User: The target is TsaB, a tRNA threonylcarbamoyladenosine biosynthesis protein from Gammaproteobacteria.

Target sequence: MTTILALDTSTDYCSVAIWREGLLASRDEHLPRQHTRQLLPMVDEVLREASMSLKDVDAIAFGAGPGSFTGLRICLGFAQGLAYSVDVPLIPVSTLCAVALAASERFSESDVTVLQDARMNELYVGHYRGKTAAQISPVNQDRLLKPNDISVDASSWVVGDGLDLLSDELQEALKPRYLGSVAPSARYIAALALPLFESGATVPAHLAEPVYLRNEVSWQKRVKKSDAINP

Starting nanobody, numbered sequentially along the chain: EVQLVESGGGLVQAGESLRLSCAASGSISDVIWAGWYRQPPGKQREGVAAIFEDGTTLYAESVKGRFAISKANAKNTVYLQMNSLRPEDTAVYYCKVFTDEGDYWGQGTQVTVSS

Backbone model:
Amino acid sequence: MTTILALDTSTDYCSVAIWREGLLASRDEHLPRQHTRQLLPMVDEVLREASMSLKDVDAIAFGAGPGSFTGLRICLGFAQGLAYSVDVPLIPVSTLCAVALAASERFSESDVTVLQDARMNELYVGHYRGKTAAQISPVNQDRLLKPNDISVDASSWVVGDGLDLLSDELQEALKPRYLGSVAPSARYIAALALPLFESGATVPAHLAEPVYLRNEVSWQKRVKKSDAINP
Amino acid sequence: EVQLVESGGGLVQAGESLRLSCAASGSISDVIWAGWYRQPPGKQREGVAAIFEDGTTLYAESVKGRFAISKANAKNTVYLQMNSLRPEDTAVYYCKVFTDEGDYWGQGTQVTVSS
């Protein structure tokens, strides 16, 4: 039986889930600027509710992006740190795919385009088809696009907080197919991680990286810096 | 630029102890965890121990009960106390600090445990 611990801090929400043959426990908390203080207690809470310990986990899945650079680093940091005690692989999961799955489940729609505000007058865009974690797949790669470059298939429903960045004309055209914003909760990241684990799409913990579609903060520059420890 | 400097490595007999230090040349903001990896001869790098901002510690099963990680925030230093050393603990030990902005690595210090 495969047991997956999933984490997401790609948004202002801190989200944890534990999955074995379905969702066993989850926590979602709106914790802006407090992810680093609350995530480990939340992991302990979901493990306790599921009557499990970290040793029972076969893989740790995390919201790999796209999304906030800092939020993605926090998520990766906790996933890597937790792996010290259990020596398990990590499973990076697209946060746009998780949003699409959540939308498909909540609204019973199987063709979803995610438009997320990526700041700086750009959007993260993902287009997914499928109603279940086992079936959902990208129509194309997740992209970073300017508002004027956005097009949405006529068959696709729209979710996310990026609609307001589009031209007035496109906003009006899409409103009849707009479903609102949906969070990439860790329960959906866990569900998506199971087929990825089964197909071997895992990475060693120390080699895992987020998906950076925009290099707003130079990851390469940060890797070059020497170190110090600060509580 | 802040640098991590490991010290305390060396050659010891099985059963003895060593204490590794990882001192930073200045403070680092927004640390998620600090910890140690090791690379045994001819093997891949593996995690040893980590200490999170809130003081939570995690250990690889192979070192649990023998090694203890700690930090002295006022000195910008992380320590690894290694007791009851075994020949299989022989490796280059690397300090790592993971922050919300990037990673810092030390240069590594050799630990050799003879039988």

Reply: Every structure and change in binding described here is a prediction, with no measurement behind it.

User: What does F98H do in the binder's CDR3?

Reply: It brings a large predicted loss, so the starting design remains the template. Phe98 lies against the target's Arg73, Leu76, Gly77 and Gln80, whereas the mutant cannot be placed reliably. Histidine is smaller and more polar, and probably covers this stretch of helix less well.

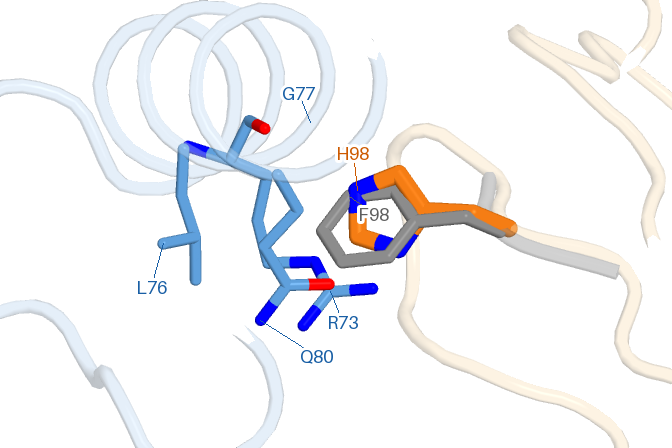
F98H overlaid on the template's pose, with the old side chain in gray, the new one in orange, and target residues Arg73, Leu76, Gly77 and Gln80 in blue. These views use one predicted model apiece and draw its polar contacts as dashes; some don't hold up in repeat predictions, and the text doesn't count them.

User: And G102R, in the same loop?

Reply: This mutant scores above the template and replaces it. Position 102 makes a backbone hydrogen bond to the target's Arg73 with either residue. The binder shifts on the target, but the contacts do not explain the gain.

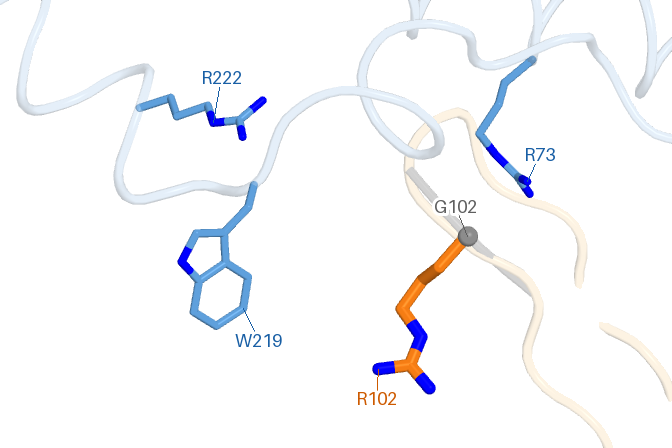
G102R with target residues Arg73, Trp219 and Arg222.

User: What about W33F in CDR1?

Reply: Predicted binding is stronger, and the substitution is kept. Trp33 donates a hydrogen bond to the backbone of the target's Gly77 and rests against Gly77, Gln80, Gly81 and Tyr84. Phe33 gives up the bond but touches the same residues. The glycines leave a flat patch on the helix, which the smaller ring may fit more comfortably.

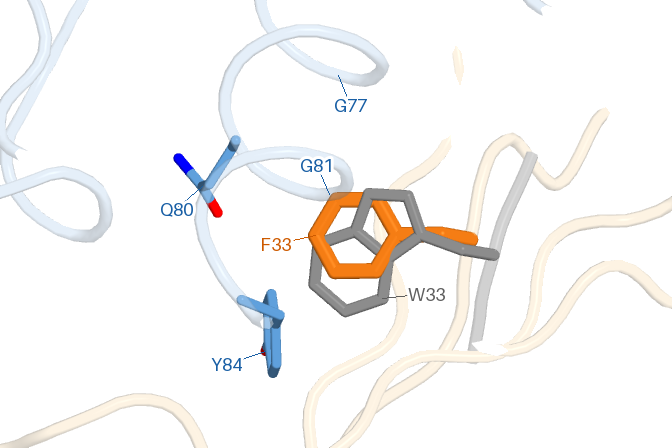
W33F with target residues Gly77, Gln80, Gly81 and Tyr84.

User: How do D30V in CDR1 and L58G in CDR2 fare together?

Reply: The mutant scores far below the template, and neither is kept. Position 30 has no lasting contact either way. Leu58 meets the target's Leu82 and Ser85, while Gly58 only grazes Ser85. The binder's Phe52 gains Leu82, but its Arg45 and Asp100 lose the target's His206 and Thr70, respectively, and its Ala60 loses a backbone hydrogen bond with Tyr84. Removing the leucine side chain is the likelier cause, though the pair does not isolate it.

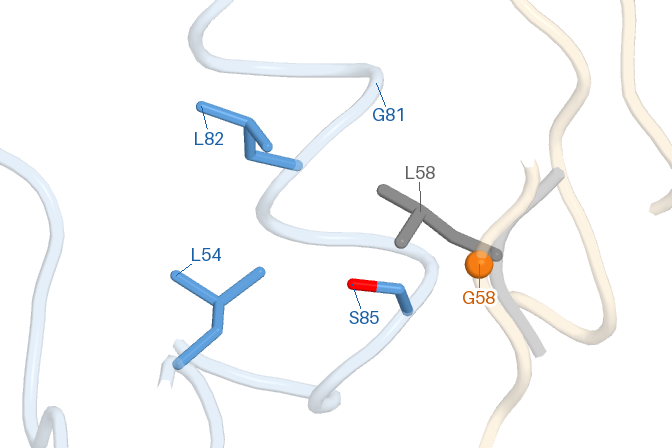
L58G with target residues Leu54, Gly81, Leu82 and Ser85.

User: What happens with D30G alone?

Reply: Predicted binding is about the same, and the template keeps Asp30. Neither aspartate nor glycine engages the target steadily, which suggests this side chain contributes little.

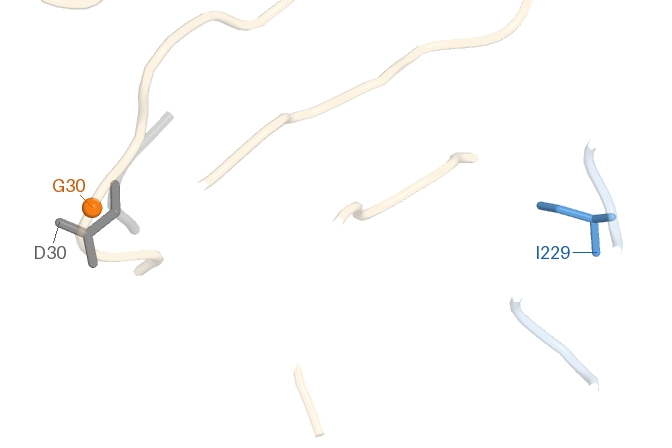
D30G with target residue Ile229.

User: And Y59E in CDR2 with D100I in CDR3?

Reply: Together they give a predicted gain, and both enter the template. Position 59 only brushes the target's Tyr84 and Ser85, before and after. Asp100 touches the target's Thr70, while Ile100 also reaches Ile74 and makes a backbone hydrogen bond to Arg73. The binder's Ala60 loses its backbone bond with Tyr84. A branched hydrocarbon beside the nonpolar Ile74 plausibly helps, but neither substitution can take sole credit.

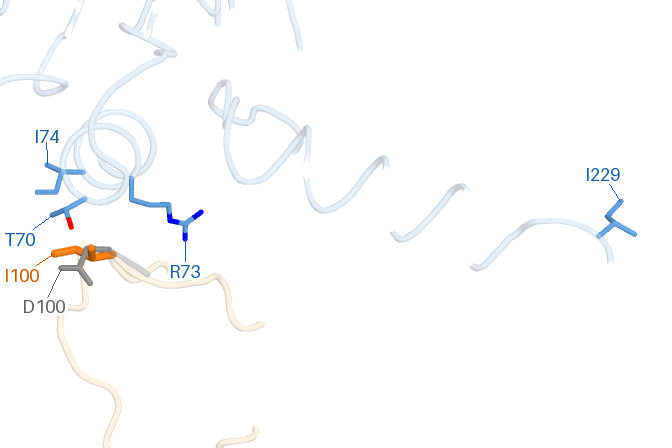
D100I with target residues Thr70, Arg73, Ile74 and Ile229.

User: What does F52P do in CDR2?

Reply: By the model, this mutant is far less likely to bind, so Phe52 stays. Its ring sits in a hydrophobic patch formed by the target's Leu40, Phe78, Gly81 and Leu82. With proline, no dependable arrangement emerges. Proline probably cannot span the patch, and may also distort the loop.

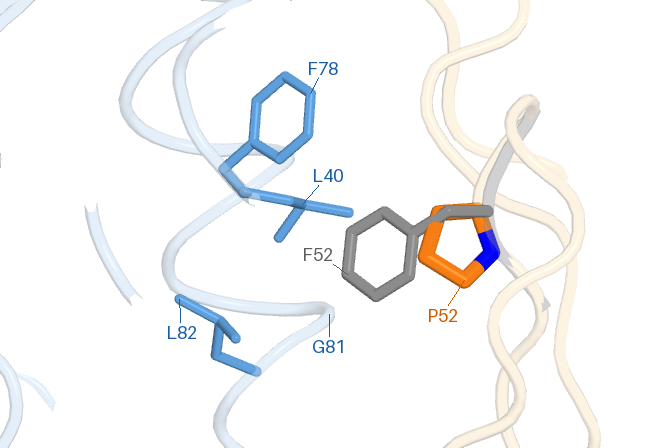
F52P overlaid on the template's pose, with target residues Leu40, Phe78, Gly81 and Leu82.

User: And F52T at the same position?

Reply: Predicted binding is much weaker, and the template stands. Of the patch that phenylalanine covers, Thr52 only skims Leu40 and Phe78. The binder's Phe33, Leu58 and Ile100 lose the target's Gly81, Ser85 and Ile74, respectively, although its Tyr37 gains a hydrogen bond to Tyr84 and Leu58 picks up Gly81. A short, polar side chain seems to leave too much nonpolar surface uncovered.

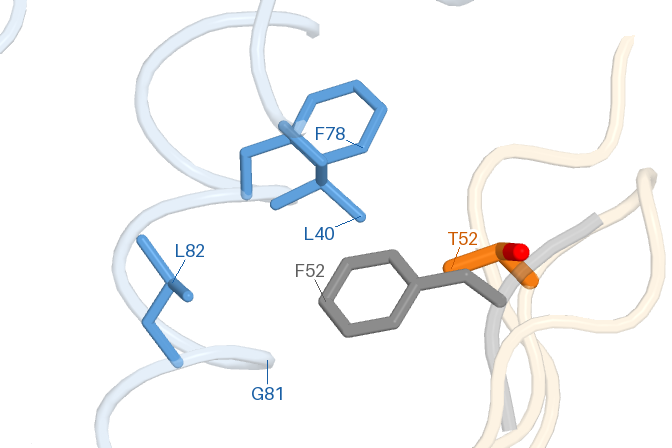
F52T with target residues Leu40, Phe78, Gly81 and Leu82.

User: How does F33E in CDR1 compare?

Reply: It scores far below the template and is dropped. Phe33 covers the target's Gly77, Gln80, Gly81 and Tyr84, while the mutant's placement is too uncertain to assign contacts. Burying a carboxylate against this uncharged surface is likely costly, as is losing the ring.

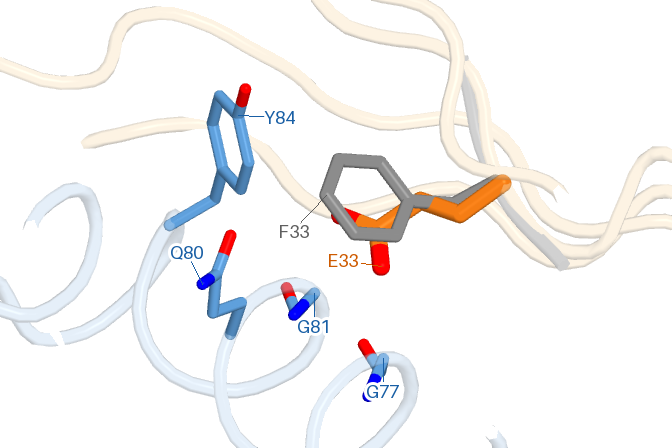
F33E overlaid on the template's pose, with target residues Gly77, Gln80, Gly81 and Tyr84.

User: What about G35F in CDR1 with E59D in CDR2?

Reply: The predicted loss is large, so neither carries forward. Gly35 hardly reaches the target's Tyr84, and Phe35 presses against it. However, the binder's Tyr37 and Ala50 both lose Tyr84, and Tyr37 also loses the target's His206. Position 59 stays marginal, now only brushing Ser85. The added ring may crowd its neighbors off Tyr84, though an effect of E59D cannot be excluded.

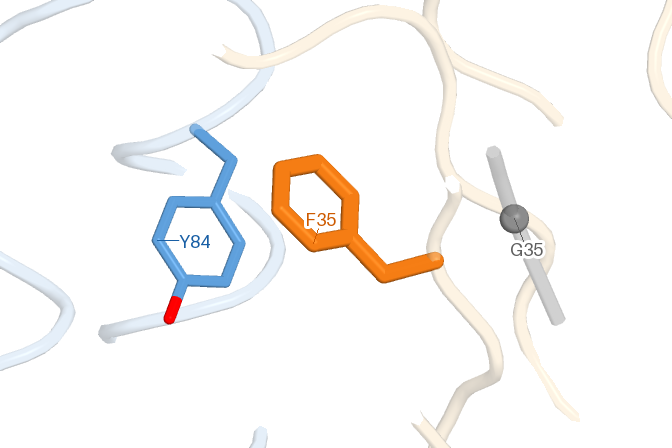
G35F with target residue Tyr84.

User: What comes of R102K in CDR3?

Reply: It scores level with the template, which keeps Arg102. Lysine preserves both the positive charge and the hydrogen bond to the target's Arg73. That bond uses the binder's backbone, so it need not depend on a particular side chain.

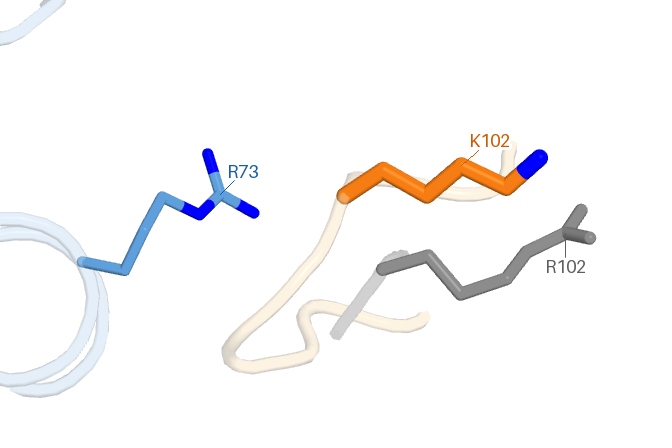
R102K with target residue Arg73.

User: And F52I in CDR2 with K96Y in CDR3?

Reply: The model makes this mutant much less likely to bind, and it is set aside. In the template, Phe52 covers the hydrophobic patch around the target's Phe78, and Lys96 hydrogen-bonds to the target's Gln80. The mutant has no trustworthy bound structure. Isoleucine may lack the ring's reach, and tyrosine may disrupt the polar contact, but their effects cannot be separated.

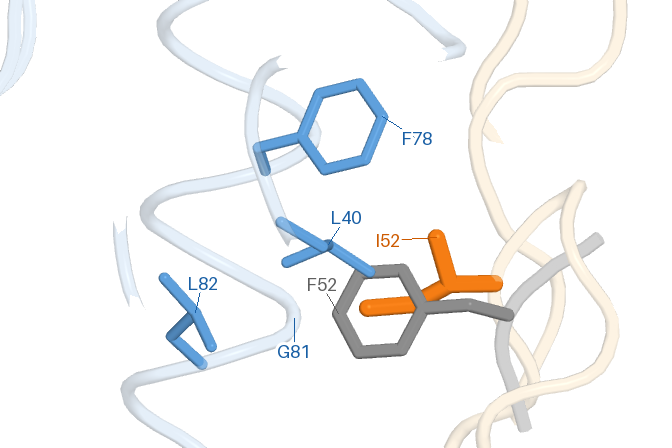
F52I with target residues Leu40, Phe78, Gly81 and Leu82.

User: How about L58P in CDR2 with R102T in CDR3?

Reply: Predicted binding is essentially unchanged, and the template stays. Leu58 touches the target's Leu54, Leu82 and Ser85, whereas Pro58 meets Tyr84 and Ser85. Thr102 keeps the backbone bond to the target's Arg73. The binder's Ala60 regains its backbone bond with Tyr84, while its Thr56 loses Leu40. These exchanges may roughly cancel.

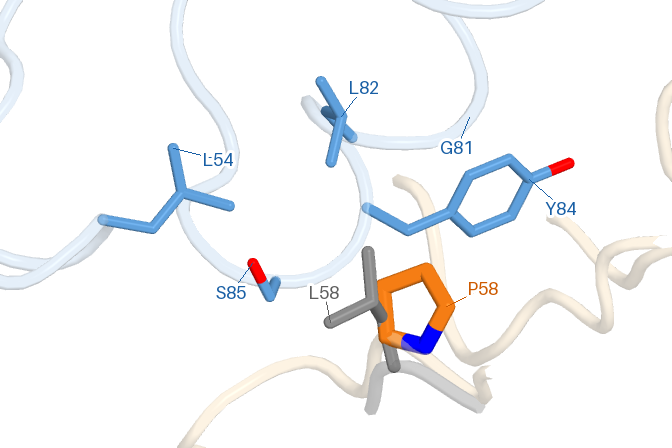
L58P with target residues Leu54, Gly81, Leu82, Tyr84 and Ser85.

User: What does I32M do in CDR1?

Reply: Predicted binding is weaker, so Ile32 remains. Both side chains lie against the target's Ile74, Gly77 and Phe78, leaving the loss unexplained by contacts alone. The stiffer, branched isoleucine may fit more snugly than flexible methionine.

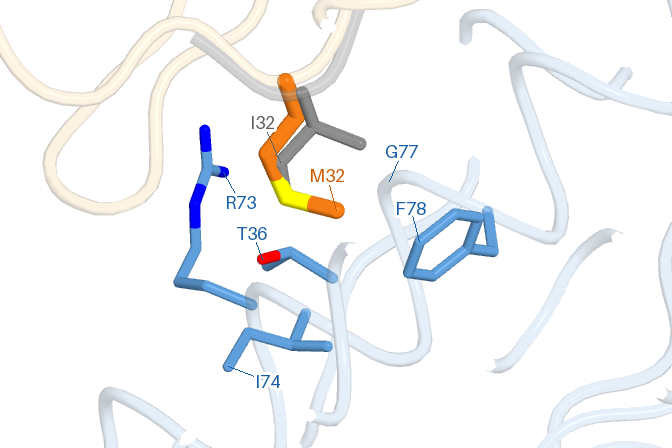
I32M with target residues Thr36, Arg73, Ile74, Gly77 and Phe78.

User: Which design comes out best overall?

Reply: The template carrying W33F, Y59E, D100I and G102R. It scores far above the starting design, and its interface is predicted with confidence.

Its sequence is: EVQLVESGGGLVQAGESLRLSCAASGSISDVIFAGWYRQPPGKQREGVAAIFEDGTTLEAESVKGRFAISKANAKNTVYLQMNSLRPEDTAVYYCKVFTIERDYWGQGTQVTVSS

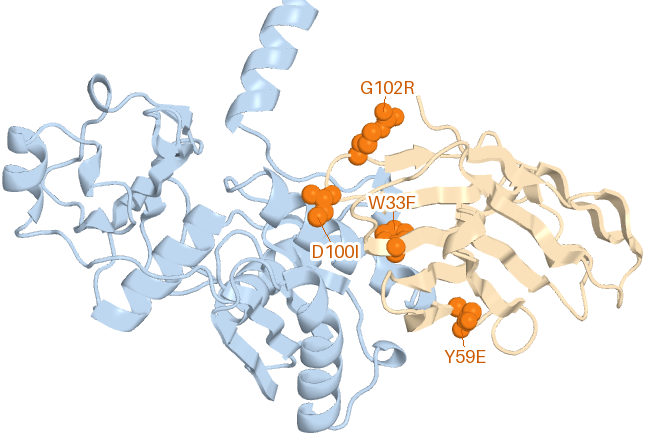
The whole final complex, with the target in pale blue, the binder in pale orange, and side chains that differ from the start as orange spheres.

User: What does this target want from a binder?

Reply: The predictions favor nonpolar cover over the target's helical surface from Thr70 to Ser85, extending to Leu40. On the binder, that means phenylalanine at 33, 52 and 98, and isoleucine at 32. Isoleucine also appears to suit 100, though its gain comes paired with Y59E.

Polar contacts surround this core. The binder's Lys96 bonds to Gln80, its Glu61 forms a salt bridge with Lys55, and its CDR3 holds Arg73 through backbone bonds and an Asp103 salt bridge. At binder position 102, arginine is favored over glycine and lysine does about as well, while 30 accepts glycine.

The predictions argue against smaller or polar replacements for those phenylalanines, and against methionine at 32. Less certainly, since the evidence comes from paired substitutions, they favor keeping a side chain at 58 and avoiding bulk at 35, which leaves room for the target's Tyr84 to rest against the binder's Tyr37 and Ala50.